# Substitutions in a minibinder against FliW

The target was the bacterial flagellar assembly factor FliW.

Target sequence: MSWTSLTGGGRKNSRAGSPATVLPEAEDVEAATQRHAIVSTTRFGDLEIDQERVITMTAPFWGFPGSTRFFLQSHSGNSPLMWLQSIDDPALAFVVVPPAVIDREFKPPITGPVRKELGIDRDGDLDVLVILTVPAGRPREMTANLLAPVVINVRKRLAKQVLLDPVQYDPCWPVFG

Starting minibinder: MSEEERERMEEEIRELLKELTPEELETYRSVVRKLSPPGGPPGSPSPEFQIELLKKLIERRRRRQ

Folding the sequences together gives this model.
């Protein structure tokens, strides 16, 4: 439930349909941009994103040091899959899913230092997303990275990719067995 | 990342690898191989991830002592 409050579709800037004789005032455009941001994405084009939906990484994903701001975008209404789309890099998005979709018993231990870094004061603030790898043309071979999940403070919208015990957790867990 | 920073990380990886037991080395190699599948996404895991993985294996052993 808590991770679904971070999802939503962006909207195109609606200004583009105006008749030629009526233009929005400059202050109206600035007010809209103060609360919403236009985010360029390779996959979805330009999206208007409420700035309250932005998830800020307390540390970058390993391998992607330039991307610290993300938002969640649903695949479809019938799918648990989501895109974790970088605001900083239009081409970067991870496919993510709540861990219960993969394994209802996956309850990774989140350490005190990570909880403190993310400002997690109560268990209700804590959520987890798992990154999937989906091979092109072979979706039944998709795997879940249970070794390095994303931990989120859903109230403060802070997140971090964490590394669990590599003896216990599989980075390529087969989703379909 | 500068070339000097990359070289420093690669040297750190080499030094950390020397500290692993054979069992830990097999775990490290298994994780790296899984994250670099044939026909999958290009490249090995980042040097930053590899350093964290190596440190985690060493710390795991120390906590069991």
């Amino acid at each position: 439930m808590s991770w679904t409050s971070l999802t939503g579709g962006g909207r195109k800037n609606s200004r583009a349909g105006s008749p030629a004789t009526v233009l929005p005032e400059a202050e109206d455009v600035e007010a809209a941009t103060q609360r919403h941001a236009i985010v360029s994405t390779t996959r979805f084009g330009d999206l208007e994103i409420d700035q309250e939906r932005v998830i800020t990484m307390t540390a970058p994903f390993w391998g992607f040091p330039g991307s610290t701001r993300f938002f969640l975008q649903s695949h479809s209404g019938n799918s648990p899959l989501m895109w974790l789309q970088s605001i900083d890099d239009p081409a970067l998005a991870f496919v993510v899913v709540p861990p219960a979709v993969i394994d209802r018993e996956f309850k990774p231990p989140i350490t005190g230092p990570v909880r403190k870094e993310l400002g997690i004061d109560r268990d209700g603030d804590l959520d987890v997303l798992v990154i999937l790898t989906v091979p092109a043309g072979r979706p039944r071979e998709m795997t879940a990275n249970l070794l390095a999940p994303v931990v989120i403070n859903v109230r403060k919208r802070l997140a971090k990719q964490v590394l669990l015990d590599p003896v216990q957790y599989d980075p390529c867990w087969p989703v379909f067995g | 990342m500068s070339e000097e920073e990359r070289e420093r990380m690669e040297e750190e990886i080499r030094e950390l690898l020397k500290e692993l037991t054979p069992e830990e080395l097999e775990t490290y190699r298994s994780v790296v191989r899984k994250l670099s599948p044939p026909g999958g996404p290009p490249g090995s895991p980042s040097p930053e991830f590899q350093i964290e993985l190596l440190k985690k294996l060493i710390e795991r052993r120390r906590r069991r002592q």

Nothing here was measured: every structure and every effect on binding is a computational prediction.

## Leu35Gly + Leu57Ile + Arg60Leu

With Leu35Gly + Leu57Ile + Arg60Leu, predicted binding was weaker, and the starting design remained the baseline. Glycine in helix 2 gave up Leu35's contact with target Pro171. In helix 3, Ile57 still met target Pro166, but uncharged Leu60 lost arginine's salt bridge to target Asp165 and its packing on Val167. Either position's losses could have mattered.

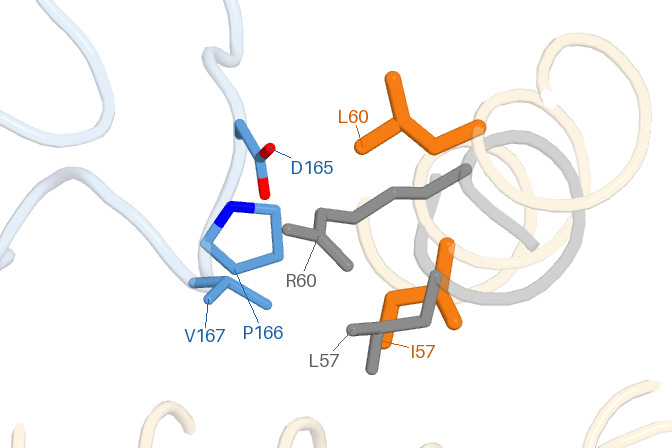
Arg60Leu and Leu57Ile beside target Asp165, Pro166 and Val167, with old side chains gray, new ones orange and target residues blue. The close-ups each come from a single predicted structure, whose polar contacts are dashed; the discussion ignores those that don't recur across predictions.

## Thr27Asn + Pro41Leu + Phe49Arg

Thr27Asn + Pro41Leu + Phe49Arg was a far poorer predicted binder, with no reliable placement on FliW. Thr27 had touched target Pro166, while Pro41, in the binder's loop, only grazed Thr133. Phe49 in helix 3 had rested against target Trp62 and Leu163, hydrophobic neighbors that probably suited a charged arginine poorly.

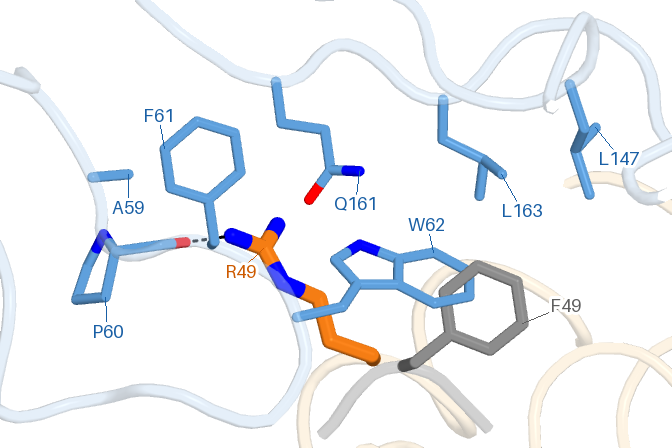
Phe49Arg among target residues including Phe61, Trp62, Leu147 and Leu163.

## Glu52Val + Leu53Val + Leu57Arg + Arg60His

Predicted affinity fell sharply with Glu52Val + Leu53Val + Leu57Arg + Arg60His, and the binding arrangement became uncertain. All lay in helix 3, where Glu52 had met target Trp62, both leucines had covered Pro166, and Arg60 had paired with Asp165. Valine favors helices less than leucine, and histidine is shorter than arginine and usually neutral, so several explanations were plausible.

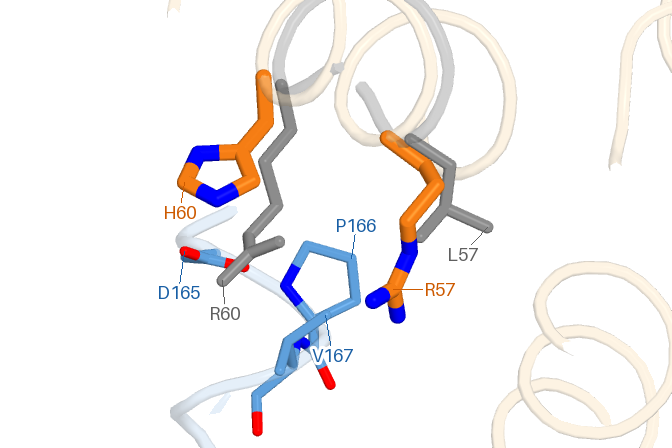
Arg60His and Leu57Arg near target Asp165, Pro166 and Val167, with the candidate overlaid on the baseline's pose.

## Arg6Glu + Leu35Met + Gly40Pro

The Arg6Glu + Leu35Met + Gly40Pro candidate was predicted to bind more weakly. Methionine preserved Leu35's packing on target Pro171, and neither position 6 in helix 1 nor position 40 in the loop held a stable target contact before or after. Binder Glu48 even gained packing on target Trp62, so the contacts did not explain the decline.

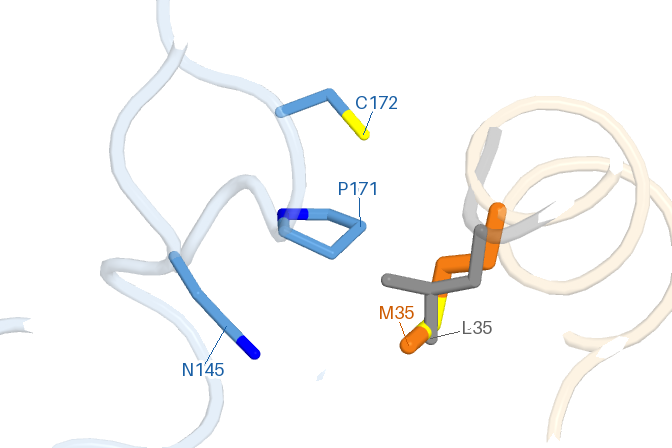
Leu35Met beside target Asn145, Pro171 and Cys172.

## Val31Leu + Pro41Ser

Val31Leu + Pro41Ser made predicted binding much weaker. Val31 in helix 2 had packed against target Leu147, whereas leucine met Pro166 and Pro171, and binder Thr27 and Lys34 lost their respective contacts with those prolines. The larger side chain may have displaced its neighbors, although Ser41 also gave up proline's rigidity and its light touch on target Thr133.

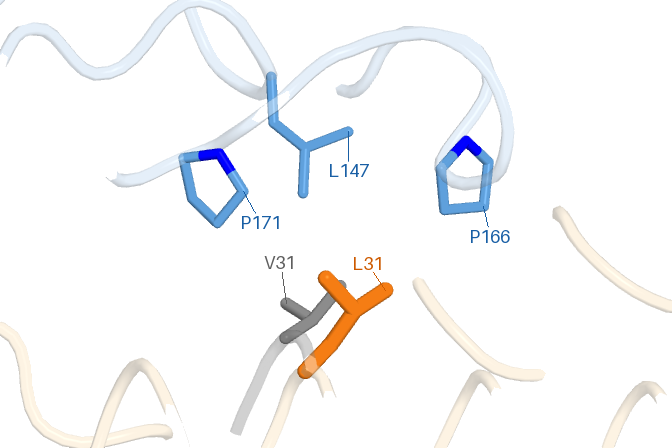
Val31Leu with target Leu147, Pro166 and Pro171.

## Glu48Met + Leu53Trp + Leu57Trp

For Glu48Met + Leu53Trp + Leu57Trp, predicted affinity dropped steeply and no dependable complex emerged. Glu48 had only brushed target Trp62 and Gly63, while both leucines had packed on Pro166. Tryptophans may have been too bulky to share that small surface.

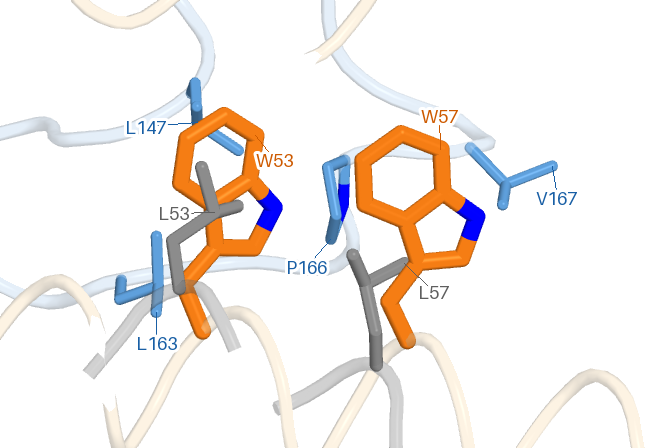
Leu53Trp and Leu57Trp near target Leu147, Leu163, Pro166 and Val167.

## Phe49Trp + Leu57Tyr

Phe49Trp + Leu57Tyr was predicted to bind far more weakly, and its position on FliW was unresolved. Both substitutions enlarged helix 3 side chains that already touched the target, Phe49 at Trp62 and Leu163, and Leu57 at Pro166. The result suggested that fit mattered more than added aromatic surface.

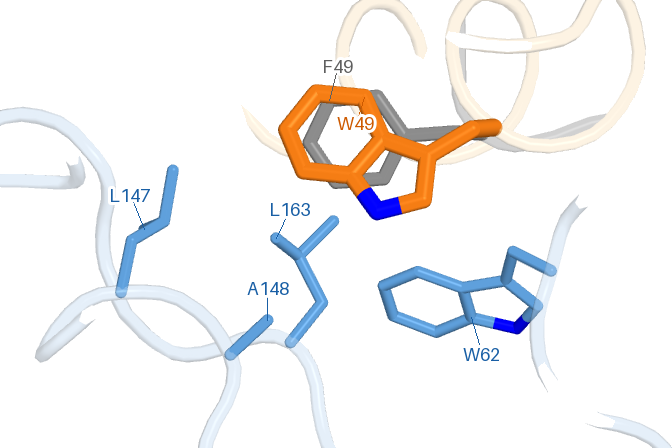
Phe49Trp with target Trp62, Leu147, Ala148 and Leu163.

## Glu48Trp + Glu52Gln + Lys56His + Arg60Ile

With Glu48Trp + Glu52Gln + Lys56His + Arg60Ile, predicted binding was much weaker and the docking unreliable. The glutamates had bordered target Trp62. Lys56 had lain along target Leu163, Leu164 and Pro166, hydrogen bonding to the Leu163 backbone. Histidine probably lacked the reach for that role, and isoleucine could not reproduce Arg60's salt bridge to target Asp165.

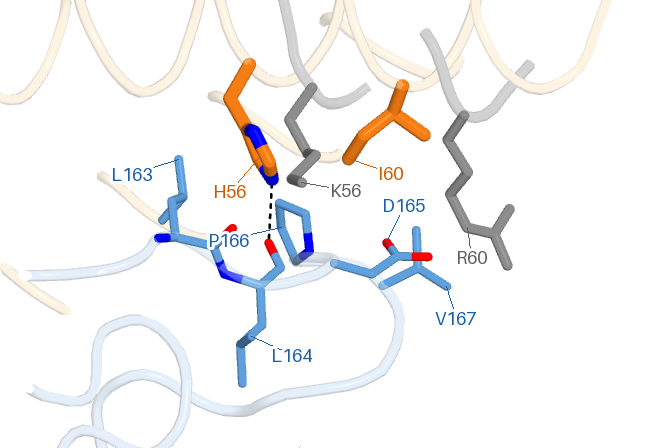
Lys56His and Arg60Ile along the target stretch from Leu163 to Val167.

## Glu7Arg + Leu17Glu + Ser44Gln + Pro45Gly

Glu7Arg + Leu17Glu + Ser44Gln + Pro45Gly was predicted to bind more tightly and became the baseline. None of the original residues had steadily touched FliW. Of the replacements, only Gln44 in the loop did, its longer amide side chain hydrogen bonding to target Asn145 and Gln161. Gly45 may have loosened the loop enough to allow this, though neither substitution was tested alone.

Elsewhere, binder Val31, Leu35 and Pro41 gained packing on target Pro171, Asn145 and Ile131, respectively, while Lys34 lost its salt bridge to target Asp170.

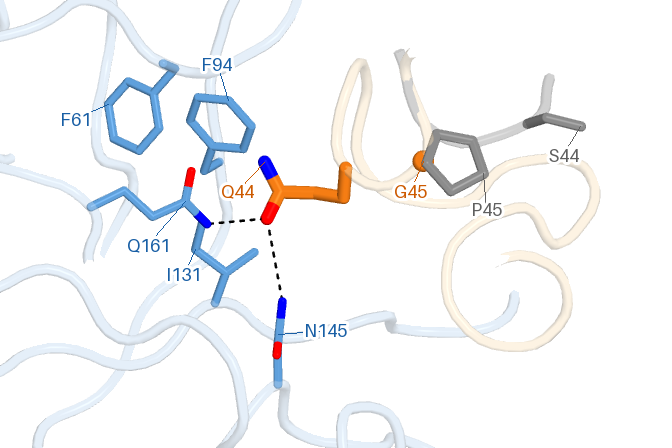
Ser44Gln and Pro45Gly near target Phe94, Ile131, Asn145 and Gln161, with the previous binder overlaid on the new pose.

## Lys34Leu + Gly43Pro

Predicted affinity fell a long way with Lys34Leu + Gly43Pro, so the baseline stood. Leucine kept Lys34's packing on target Pro171 and Cys172. Pro43 still skimmed target Phe64, as glycine had, but no longer Trp62. Binder Leu35, Pro41 and Gln44 lost their respective contacts with target Asn145, Ile131 and Gln161, suggesting that proline's restricted backbone had reshaped the loop.

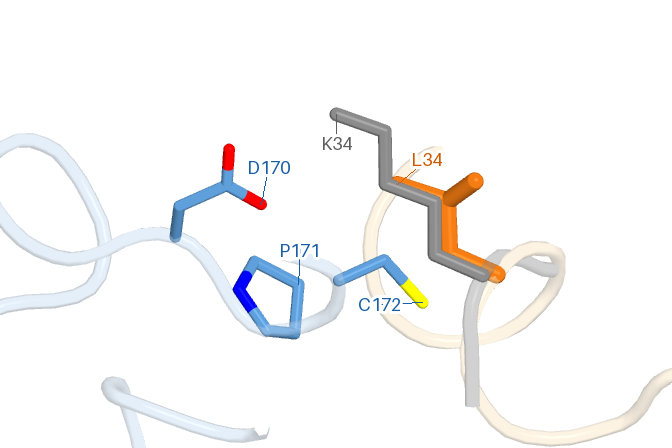
Lys34Leu beside target Asp170, Pro171 and Cys172.

## Gly40Pro + Pro42Phe + Gln44Thr + Lys56Tyr

Gly40Pro + Pro42Phe + Gln44Thr + Lys56Tyr was a poorer predicted binder. None of the new loop residues held onto FliW: Phe42 lost proline's packing on target Phe64, Leu92 and Phe94, and the shorter Thr44 lost glutamine's hydrogen bonds. Tyr56 kept lysine's packing partners but hydrogen bonded to the backbone of target Asp165 instead of Leu163. Binder Lys34 regained its salt bridge, apparently too little to offset the losses.

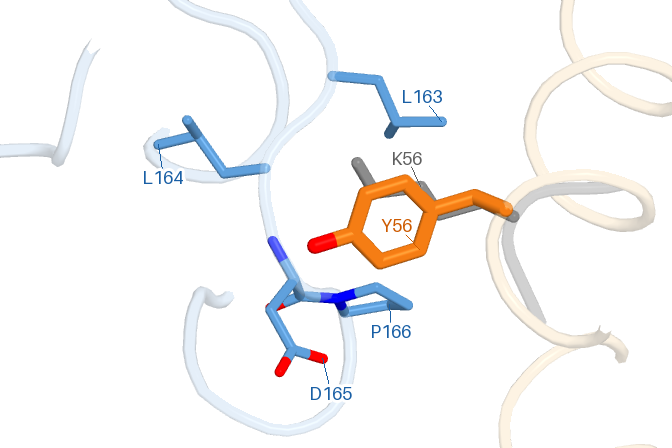
Lys56Tyr against target Leu163, Leu164, Asp165 and Pro166.

## Pro37Gln + Leu54Ala

With Pro37Gln + Leu54Ala, predicted binding was stronger, and both substitutions entered the baseline. Pro37 in the loop had only grazed target Thr133, and neither Gln37 nor Ala54 in helix 3 made a lasting target contact. Any benefit was probably indirect: binder Lys34 recovered its salt bridge to target Asp170 and Ser46 hydrogen bonded to the target Gly63 backbone, although Leu35 left Asn145.

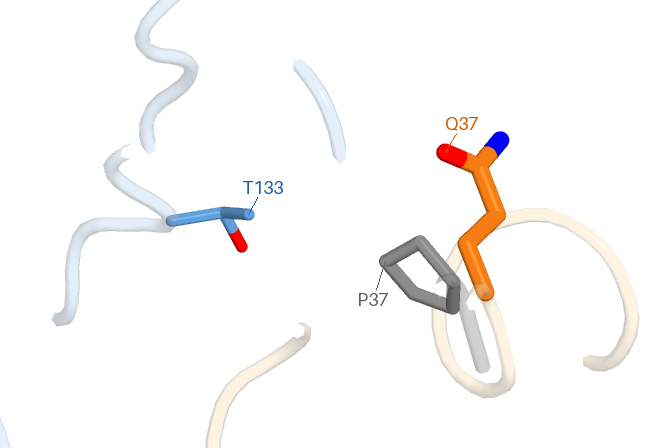
Pro37Gln near target Thr133.

## Pro41Tyr + Glu48Leu

Pro41Tyr + Glu48Leu lowered predicted affinity and was set aside. Leu48 packed on target Trp62 as glutamate had. Pro41 had nestled against target Phe94, Ile131 and Thr133, whereas tyrosine met Ala93 and Phe94, and neighboring Pro42 lost its packing on target Phe64, Leu92 and Phe94. The large ring may have pushed the loop off this hydrophobic patch.

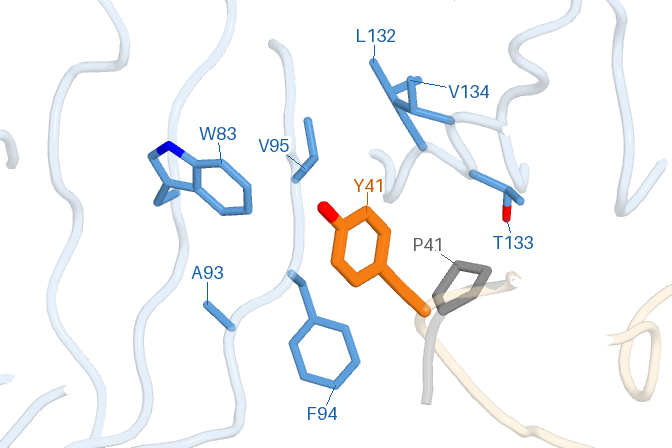
Pro41Tyr among target residues including Trp83, Ala93, Phe94 and Thr133.

## Pro42Val + Gly43Leu + Phe49Val

The Pro42Val + Gly43Leu + Phe49Val candidate was a much poorer predicted binder. Val42 exchanged target Leu92 for Ile131, Leu43 packed on Trp62 and Ala148 where glycine had made only glancing contacts, and Val49 kept Trp62 but lost Leu163. Binder Gly40 and Pro41 found new partners, yet Pro41 left target Phe94 and Val31 left Leu147 and Pro171. The interface appeared to have shifted into a less favorable fit.

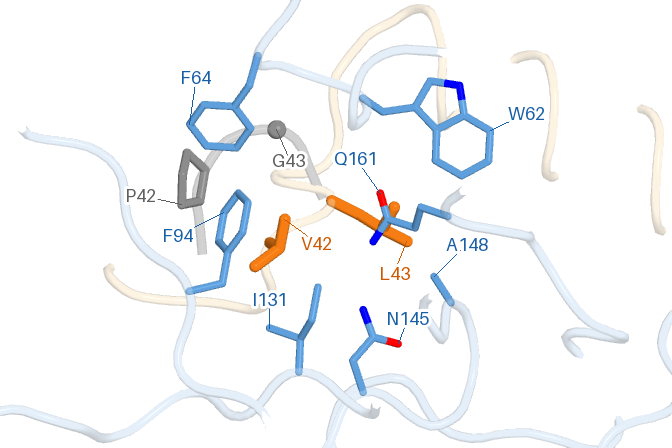
Pro42Val and Gly43Leu near target Trp62, Phe64, Phe94 and Ile131, with the baseline overlaid on the candidate's pose.

## Thr27Ile + Ser46Tyr

Thr27Ile + Ser46Tyr was predicted to bind more weakly. Isoleucine retained Thr27's contact with target Pro166, while Tyr46 packed on target Gly63 in place of serine's hydrogen bond. Binder Pro41 lost target Phe94 and Ile131, and Pro42 lost Leu92, so the cost may have come from a disturbed loop.

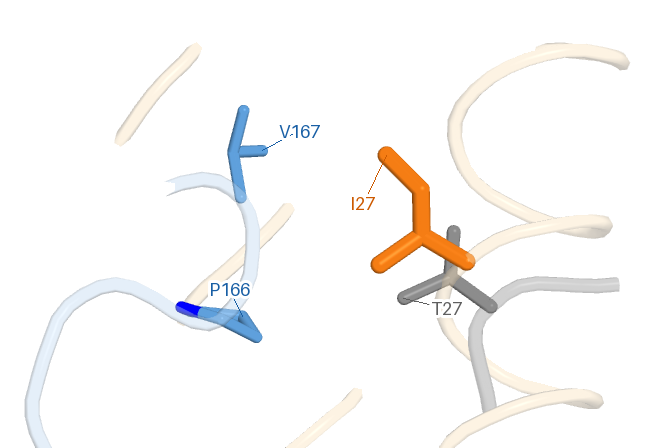
Thr27Ile beside target Pro166 and Val167.

## Glu11Arg + Gly40Thr + Arg63Ala

Predicted affinity rose with Glu11Arg + Gly40Thr + Arg63Ala, which became the baseline. Thr40 only brushed target Thr133, like glycine before it, and positions 11 in helix 1 and 63 in helix 3 had no stable target contacts. Binder Pro42 lost target Phe94 and Ser46 lost its hydrogen bond, leaving the gain unexplained by the contacts.

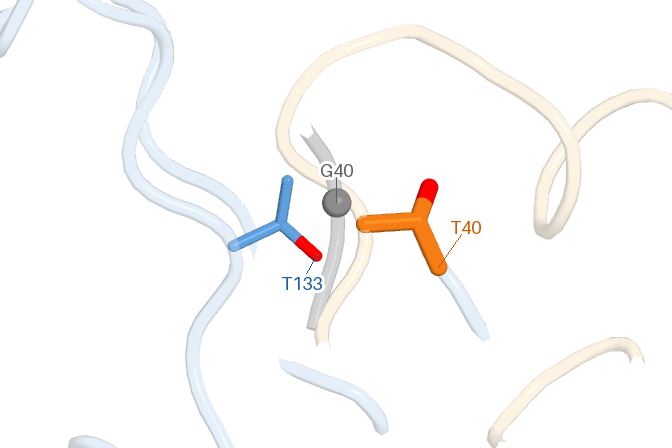
Gly40Thr near target Thr133.

## Glu48Trp + Phe49Tyr + Lys56Leu

With Glu48Trp + Phe49Tyr + Lys56Leu, predicted binding was far weaker, and the baseline was kept. Both aromatics held target Trp62, with Trp48 adding Gly63 and Tyr49 adding Ala148 and Leu163. Leu56 kept target Leu163 and Pro166 but lost Leu164 and lysine's backbone hydrogen bond. That loss, or crowding around Trp62, may have outweighed the added packing.

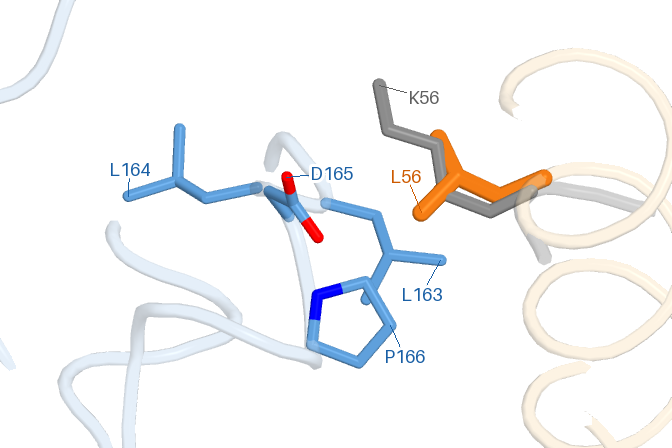
Lys56Leu beside target Leu163, Leu164, Asp165 and Pro166.

## The final design

The best design combined Glu7Arg + Glu11Arg + Leu17Glu + Pro37Gln + Gly40Thr + Ser44Gln + Pro45Gly + Leu54Ala + Arg63Ala. It was predicted to bind far more tightly than the starting design, with a confidently modelled interface.

Final sequence: MSEEERRRMEREIRELEKELTPEELETYRSVVRKLSQPGTPPGQGSPEFQIELAKKLIERRRARQ

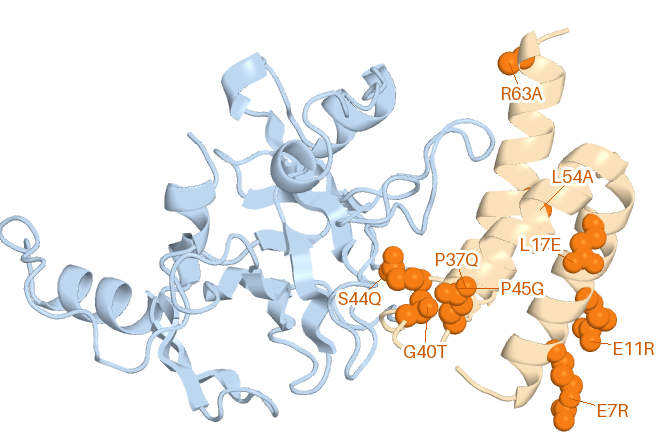
The final complex, with FliW pale blue, the binder pale orange and side chains that differ from the start as orange spheres.

## What the predictions favored against FliW

Substitutions always came in groups, so preferences at individual positions were inferences.

In helix 3, the predictions favored Phe49 against target Trp62, with Glu48 alongside, and medium aliphatic side chains, Leu53 and Leu57, on target Pro166. Long, positively charged residues suited the rest: Lys56 reached the target Leu163 backbone and Arg60 paired with Asp165. In helix 2, they favored compact Thr27 and Val31 at target Pro166 and Leu147, hydrophobic Leu35 at Pro171, and Lys34 beside Asp170, although that salt bridge did not consistently track predicted affinity.

In the loop, they favored Pro41 and Pro42 on the patch formed by target Phe64, Leu92, Phe94 and Ile131, glycine at 43, and an amide at 44 long enough to reach target Asn145 and Gln161.

Candidates fared worse when they carried new aromatics at the interface, proline at 40 or 43, or replacements for Phe49, Lys56, Arg60 or the prolines at 41 and 42. The predictions favored keeping the established contacts and varying the positions that had little or no hold on FliW.